Q: The target is a DUF86 domain-containing protein from Chloroflexota, possibly a single domain of it.

Target sequence: MGEGVKALDAGYLELIKRLVDRLERLSADSTYAHHASGLRGSLLRNIGHIEAGIEVNTTELDQLVEYGFEILRQAAREIGAKR

Starting nanobody, numbered sequentially: QVQLQESGGGLEQPGGSLRLSCATSGVISSSNPMGWYRQAPGKQRELVATFVSESFTDYADFVEGRFTISRDNAKNTVYLQMNGLRPEDTAVYYCHAFRVRIRSGLSYDYWGQGTQVTVSS

Backbone model:
Amino acid sequence: MGEGVKALDAGYLELIKRLVDRLERLSADSTYAHHASGLRGSLLRNIGHIEAGIEVNTTELDQLVEYGFEILRQAAREIGAKR
Amino acid sequence: QVQLQESGGGLEQPGGSLRLSCATSGVISSSNPMGWYRQAPGKQRELVATFVSESFTDYADFVEGRFTISRDNAKNTVYLQMNGLRPEDTAVYYCHAFRVRIRSGLSYDYWGQGTQVTVSS
């Protein structure tokens, strides 16, 4: 098994889908909204490949997922900083 | 503790160039996504550029093609090449290593102390 290759399971796929939904729901006023849009496209392509049985780069997928959580975290900090 | 050390800031004229460097230390993996943020006085910190993977980099709209983020894994260093500098680019620039929570084990996000970029009018 190659380094960085990870077996994908239904739970991880569901986590990715929930992340996509959260990214879609970011306020258009957030400075992170356009970042979320670009990332959502990449995640959706990976979801489509997985569902079609096409092999994906799981190391890169993990990195994209972590970026998604970073966007959500930073958007939350942005809201908390507003008065 | 993990350390991020930014360098390469300074004073530049409009249209000039600077290359920011972010040296990372031991616990930050070459697979951690990395970002550059900036904060001008009285403004909220904002994301400038992100290196997610060799095939996915991301930039704020205001970059308008002027900046390039890159990573040298052999040197554990992330760069921000800044061209076409404008007075509105004046800010403290921070390097950031993203928290990794997908794998087991503890992870902590990390910030550098910042490097000042000043573009005169």

All structures and binding outcomes here are computed, not measured. What does S107Y, in the binder's CDR3, do in the first round?

A: It leaves predicted stability about the same. Ser107 has no consistent contact with the target, and tyrosine only grazes the target's Glu66. The binder's Arg99 also reaches the target's Phe69, but the starting design stays.

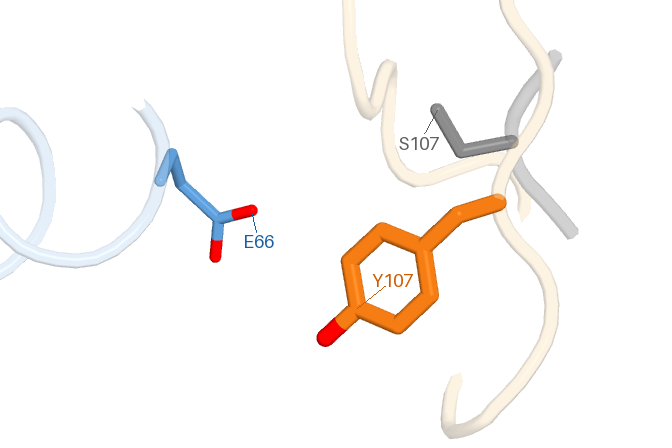
S107Y near Glu66, with the old side chain in gray, the new one in orange and the target's residues in blue. In every panel, a dashed line is a polar contact in that particular model; some don't hold up in repeat predictions, and the text doesn't count them.

Q: What about F98R, also in CDR3?

A: It is predicted to destabilize the complex greatly. Phe98 lies against the target's Tyr67 and Glu70, whereas with arginine the binder cannot be placed reliably. A flexible, charged chain is probably a poor substitute for that flat ring.

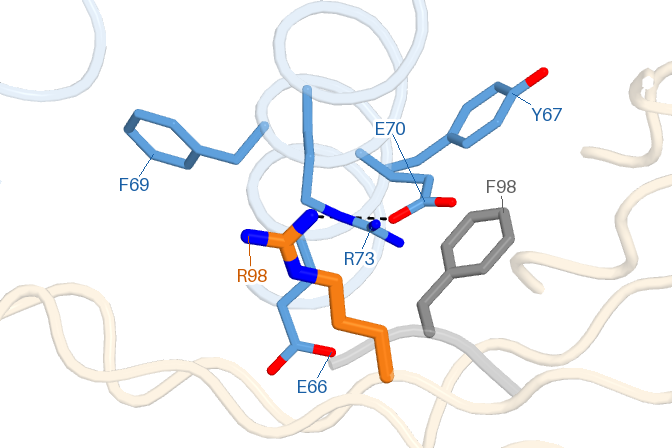
F98R with the target's Glu66, Tyr67, Phe69, Glu70 and Arg73.

Q: And R99F, next door?

A: The binder is more likely to bind, by the model. Arg99 sits against the target's Arg73, bringing like charges together, while phenylalanine just brushes Glu66. Relief of that repulsion may help, as may new contacts from the binder's Ile102 and Arg103 to the target's Leu15 and Tyr12, respectively. R99F is carried forward.

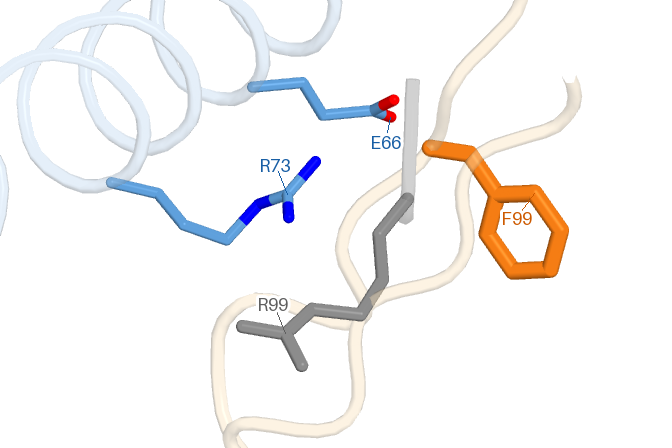
R99F with the target's Glu66 and Arg73.

Q: How does P33I, in CDR1, fare on top of that?

A: It is predicted to stabilize the complex. Pro33 only skims the target's Gln63 and Glu66, but isoleucine rests firmly against Gln63, suggesting that its branched side chain fills the space better. The best design so far now carries Ile33 and Phe99.

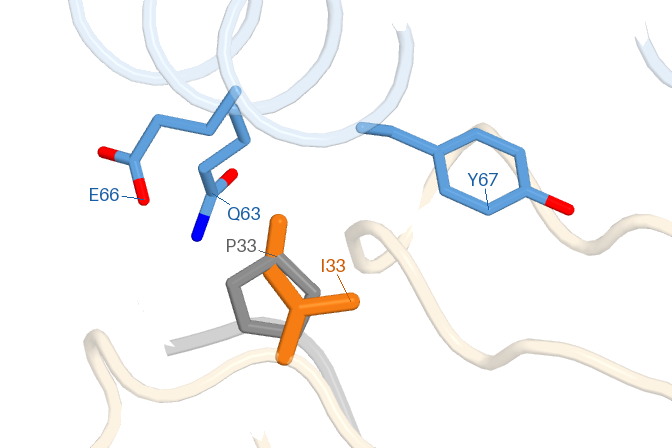
P33I with the target's Gln63, Glu66 and Tyr67.

Q: What happens with S53T in CDR2?

A: Binding becomes less likely, by the model. Ser53 hydrogen-bonds to the target's Glu60. Threonine touches both Glu60 and Gln63 but loses that bond, perhaps because its extra methyl group turns the hydroxyl away. Serine stays.

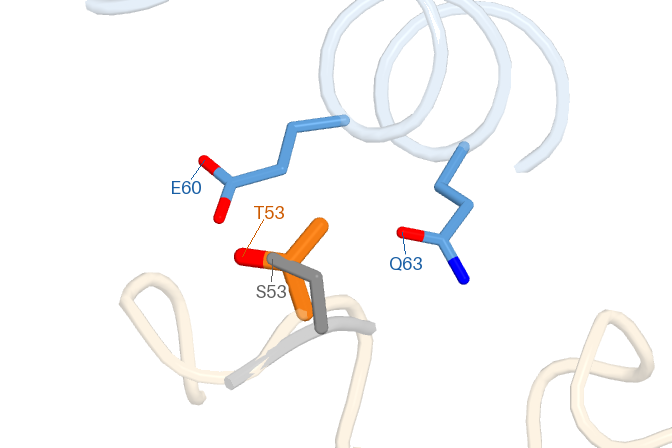
S53T with the target's Glu60 and Gln63.

Q: What does V100L do in CDR3?

A: A large destabilization is predicted. Both side chains lie against the target's Glu66 and Phe69, but the binder's Phe98 loses the target's Tyr67, and its Ile102 loses Leu15 and Asp62. The longer leucine may nudge the loop out of position.

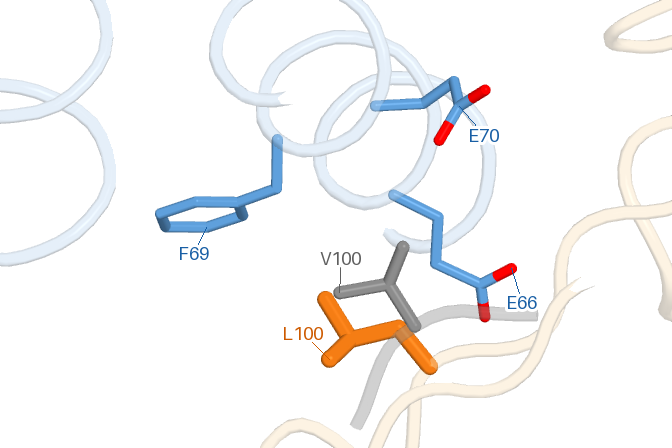
V100L with the target's Glu66, Phe69 and Glu70.

Q: And V52A in CDR2?

A: By the model, this variant is far less likely to bind. Val52 nestles among the target's Gln63, Leu64 and Tyr67, and with alanine no dependable binding geometry emerges. Trimming the side chain probably leaves a hollow in this largely nonpolar patch.

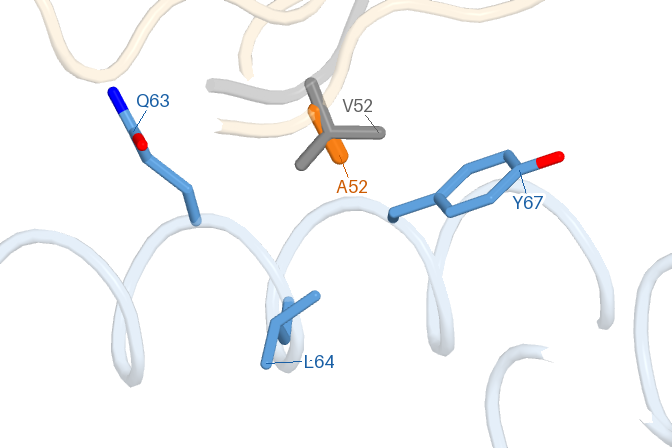
V52A with the target's Gln63, Leu64 and Tyr67.

Q: How about R103N in CDR3?

A: It is predicted to destabilize the complex severely. In the best design so far, Arg103 forms a salt bridge with the target's Asp9, while asparagine makes no lasting contact. The binder's Phe98 also loses the target's Tyr67, and Ile102 loses Leu15 and Asp62, so the cost may lie in a wider shift of the loop.

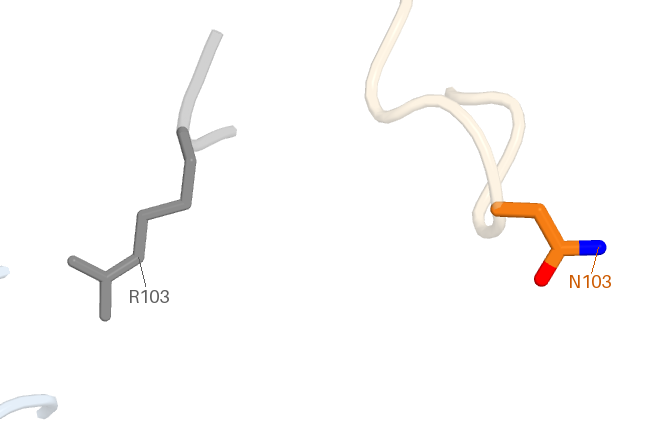
R103N, with the old binder laid onto the new pose and no target residue close enough to draw.

Q: What follows from D109P, late in CDR3?

A: Binding is much less likely, by the model. Although Asp109 lies near the target's similarly charged Glu70, it hydrogen-bonds to Gln74 and forms a salt bridge with Arg77. Proline offers neither interaction, and its rigid backbone may also distort the loop. Aspartate stays.

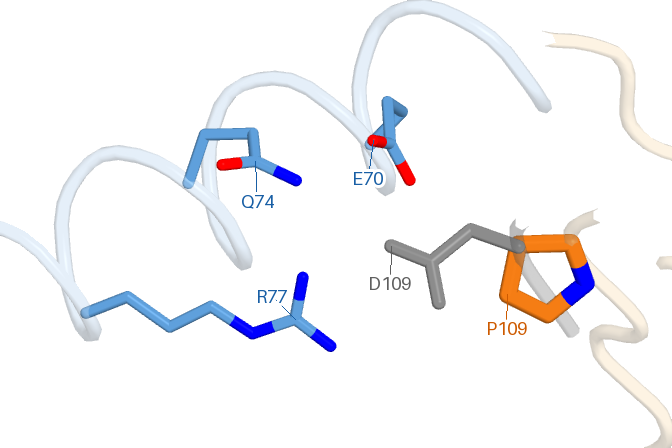
D109P with the target's Glu70, Gln74 and Arg77.

Q: What about F99R, which restores the original residue?

A: It is predicted to stabilize the complex. Where Phe99 just brushes the target's Glu66, arginine now forms a salt bridge with it, instead of crowding Arg73 as it does at the start. Ile33 is the only other difference from that starting design, so it may favor an arrangement that suits arginine. The best design so far now has Ile33 and Arg99.

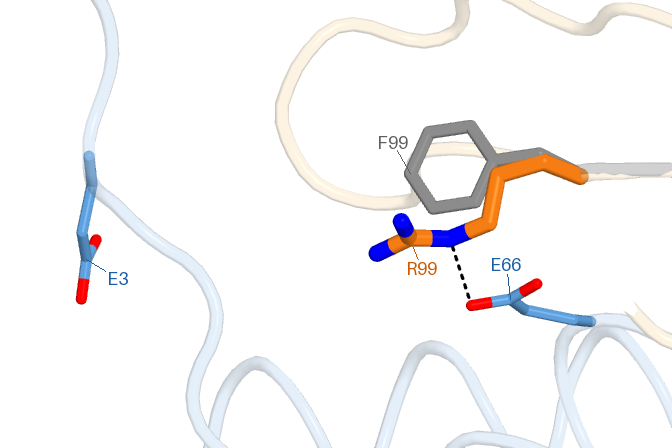
F99R with the target's Glu3 and Glu66.

Q: How does V100L behave in this background?

A: The model makes it less likely to bind, though the drop is smaller than before. Valine and leucine both touch the target's Glu66 and hydrogen-bond to it through their backbone, and leucine adds Phe69. These contacts don't explain the loss, but valine is preferred in both backgrounds.

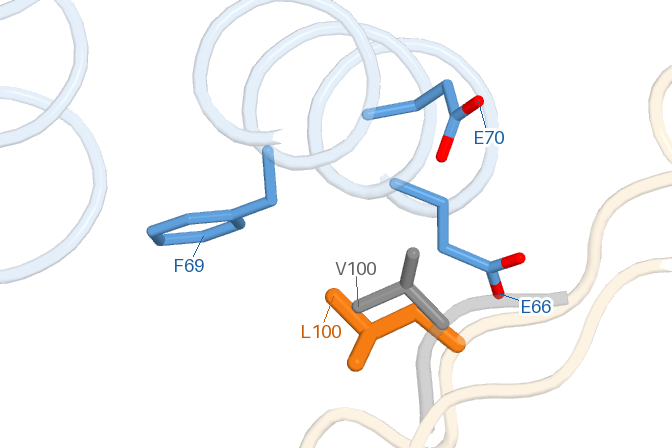
V100L with the target's Glu66, Phe69 and Glu70.

Q: And S107Y in this background?

A: Predicted stability hardly moves. Ser107 grazes the target's Arg73, while tyrosine lies against Arg73 and Glu70 and hydrogen-bonds to the latter. Meanwhile the binder's Asp109 loses both its salt bridge to the target's Arg77 and its unfavorable closeness to Glu70. Gains and losses may cancel, and serine is kept.

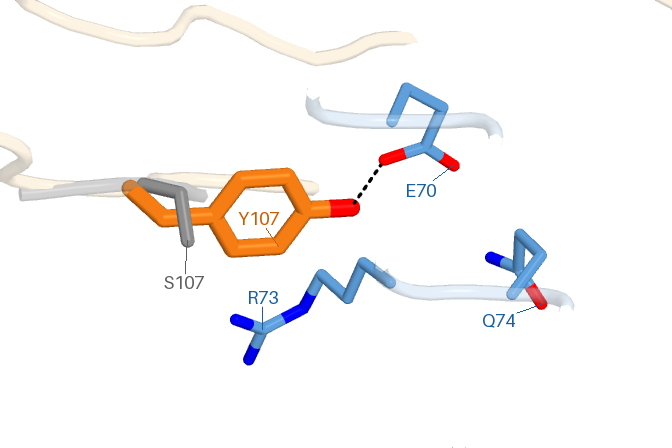
S107Y with the target's Glu70, Arg73 and Gln74.

Q: What does D58Q do in CDR2?

A: It is predicted to destabilize the complex strongly. Asp58 hydrogen-bonds to the target's His35 and Tyr67. Glutamine still reaches both, but bonds to the backbone of His35. The binder's Thr50 also loses its hydrogen bond to Tyr67, and framework Tyr37 loses the target's Tyr32. This network seems to suit a short, charged side chain.

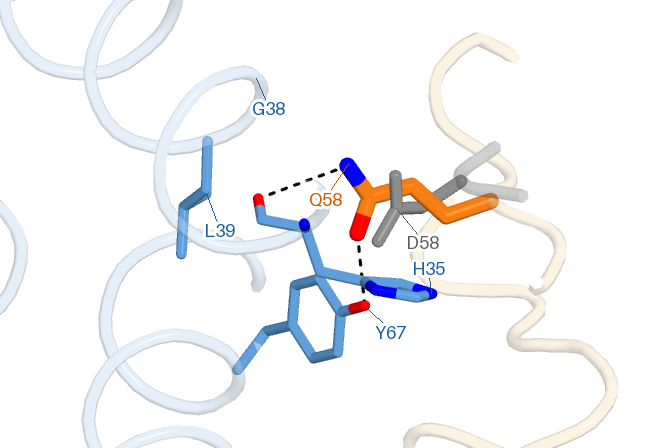
D58Q with the target's His35, Gly38, Leu39 and Tyr67.

Q: What about R103H?

A: The binder is about as likely to bind, by the model. In the current background Arg103 has no persistent partner, and histidine touches the target's Val5. Arginine stays, but seems dispensable here. Asparagine's poor result comes from a different background, so the two are not directly comparable.

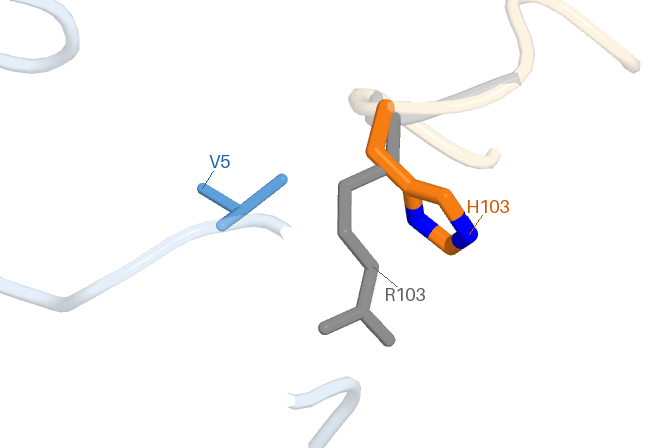
R103H with the target's Val5.

Q: How does F98I fare?

A: The complex is predicted to be much less stable. Isoleucine keeps the contact with the target's Glu70 but trades Tyr67 for Glu66. The binder's Thr50 also loses its hydrogen bond to Tyr67, and Tyr37 loses the target's Tyr32. Being nonpolar is apparently not enough at this position.

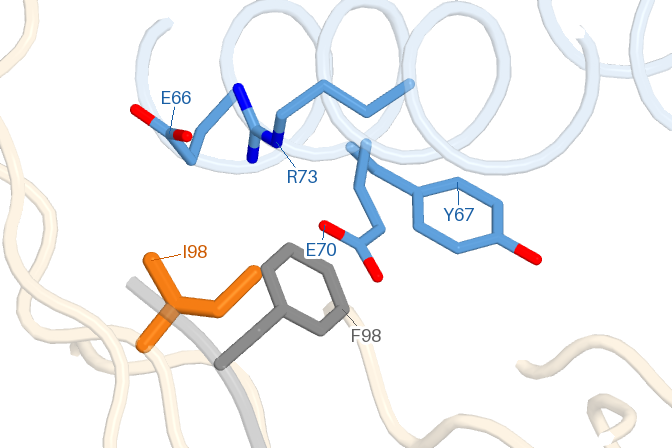
F98I with the target's Glu66, Tyr67, Glu70 and Arg73.

Q: And F56Y in CDR2?

A: It is predicted to neither stabilize nor destabilize the complex appreciably. Either ring lies against the target's Leu39, Ser42, Leu64 and Tyr67. The new hydroxyl bonds to the backbone of Gly38 and Leu39, which may only repay the cost of taking it out of water. Phenylalanine is retained.

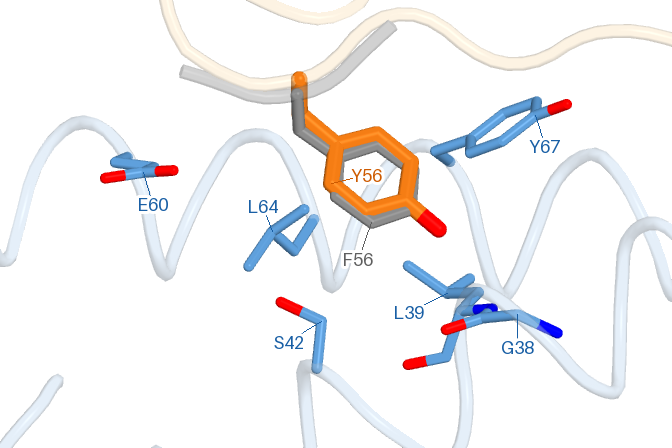
F56Y with the target's Gly38, Leu39, Ser42, Glu60, Leu64 and Tyr67.

Q: What does the same substitution do as F98Y?

A: It makes binding far less likely, by the model. Tyrosine touches the target's Tyr67 and Glu70 just as phenylalanine does, so the contacts don't account for the result. The site may have no room or bonding partner for the hydroxyl.

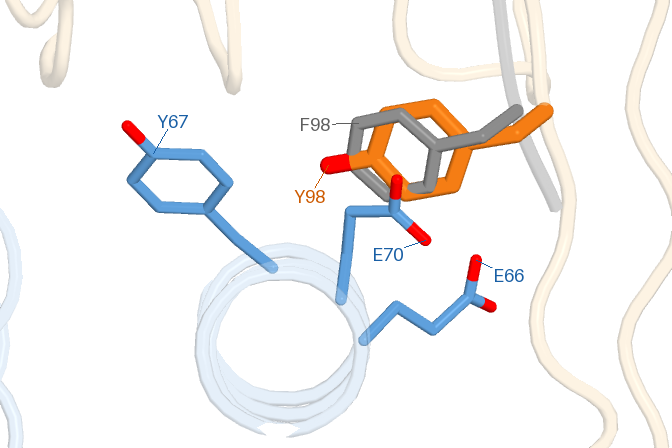
F98Y with the target's Glu66, Tyr67 and Glu70.

Q: And F98L?

A: Leucine is predicted to destabilize the complex sharply. Like isoleucine, it keeps the target's Glu70 and swaps Tyr67 for Glu66. The binder's Arg99 loses its salt bridge to Glu66, and Val100 its backbone hydrogen bond. Taken together, the substitutions suggest that position 98 needs phenylalanine's particular shape and nonpolar ring.

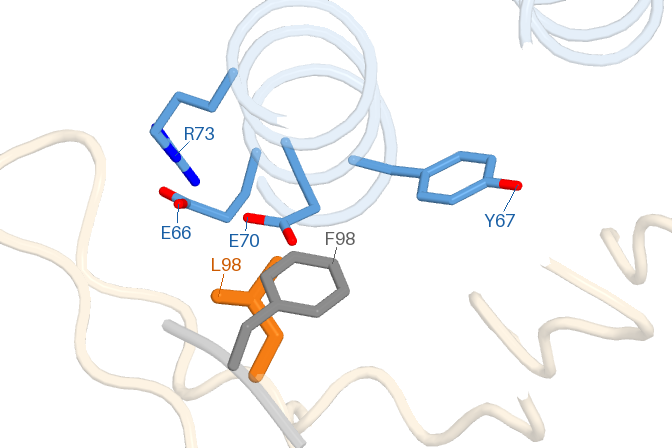
F98L with the target's Glu66, Tyr67, Glu70 and Arg73.

Q: What happens with S30K in CDR1?

A: Predicted stability is essentially unchanged. Neither serine nor lysine engages the target consistently, so the added charge probably just faces solvent. The mutation is not kept.

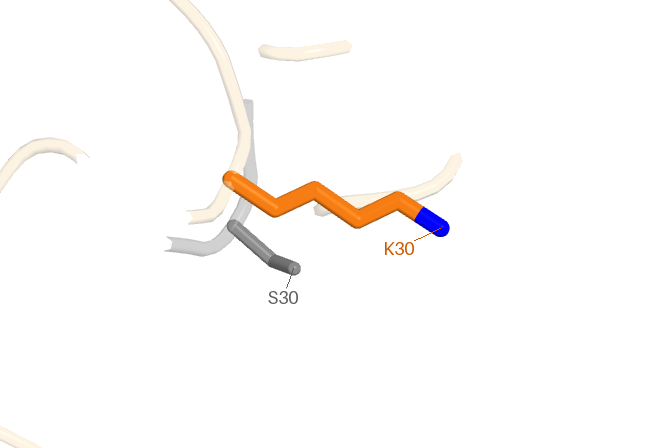
S30K, with no target residue close enough to draw.

Q: Which design comes out best overall?

A: The one from round ten: QVQLQESGGGLEQPGGSLRLSCATSGVISSSNIMGWYRQAPGKQRELVATFVSESFTDYADFVEGRFTISRDNAKNTVYLQMNGLRPEDTAVYYCHAFRVRIRSGLSYDYWGQGTQVTVSS

By the model, it is far more likely to bind than the starting nanobody, and its interface is predicted with confidence. Because position 99 returns to arginine, P33I is its only net mutation.

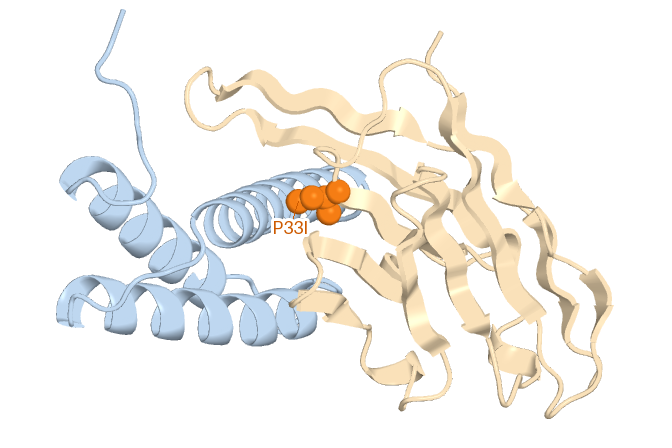
The final complex, with the target in pale blue, the binder in pale orange and the changed side chain, Ile33, as orange spheres.

Q: What does this target want from a binder?

A: The predictions favor a close fit around the target's Gln63, Leu64 and Tyr67. The binder supplies isoleucine at 33, valine at 52, phenylalanine or tyrosine at 56, and specifically phenylalanine at 98. Nearby, compact valine is preferred at 100, while Ile102, untested by mutation, covers the target's Tyr12, Leu15, Val65 and Glu66.

They also favor well-placed polar groups: the binder's Asp58 against the target's His35 and Tyr67, Ser53 beside Glu60, and Asp109 paired with Arg73 and Arg77. Arginine suits binder position 99 when it reaches the target's Glu66 instead of crowding Arg73.

The mutations to avoid are those that shrink Val52, enlarge Ser53 or Val100, replace Phe98, or exchange Asp58 for glutamine or Asp109 for proline. Position 103 tolerates histidine but fares badly with asparagine, in different backgrounds. Lysine at 30 and tyrosine at 107 bring no predicted gain, and added contacts alone do not make a design more likely to bind.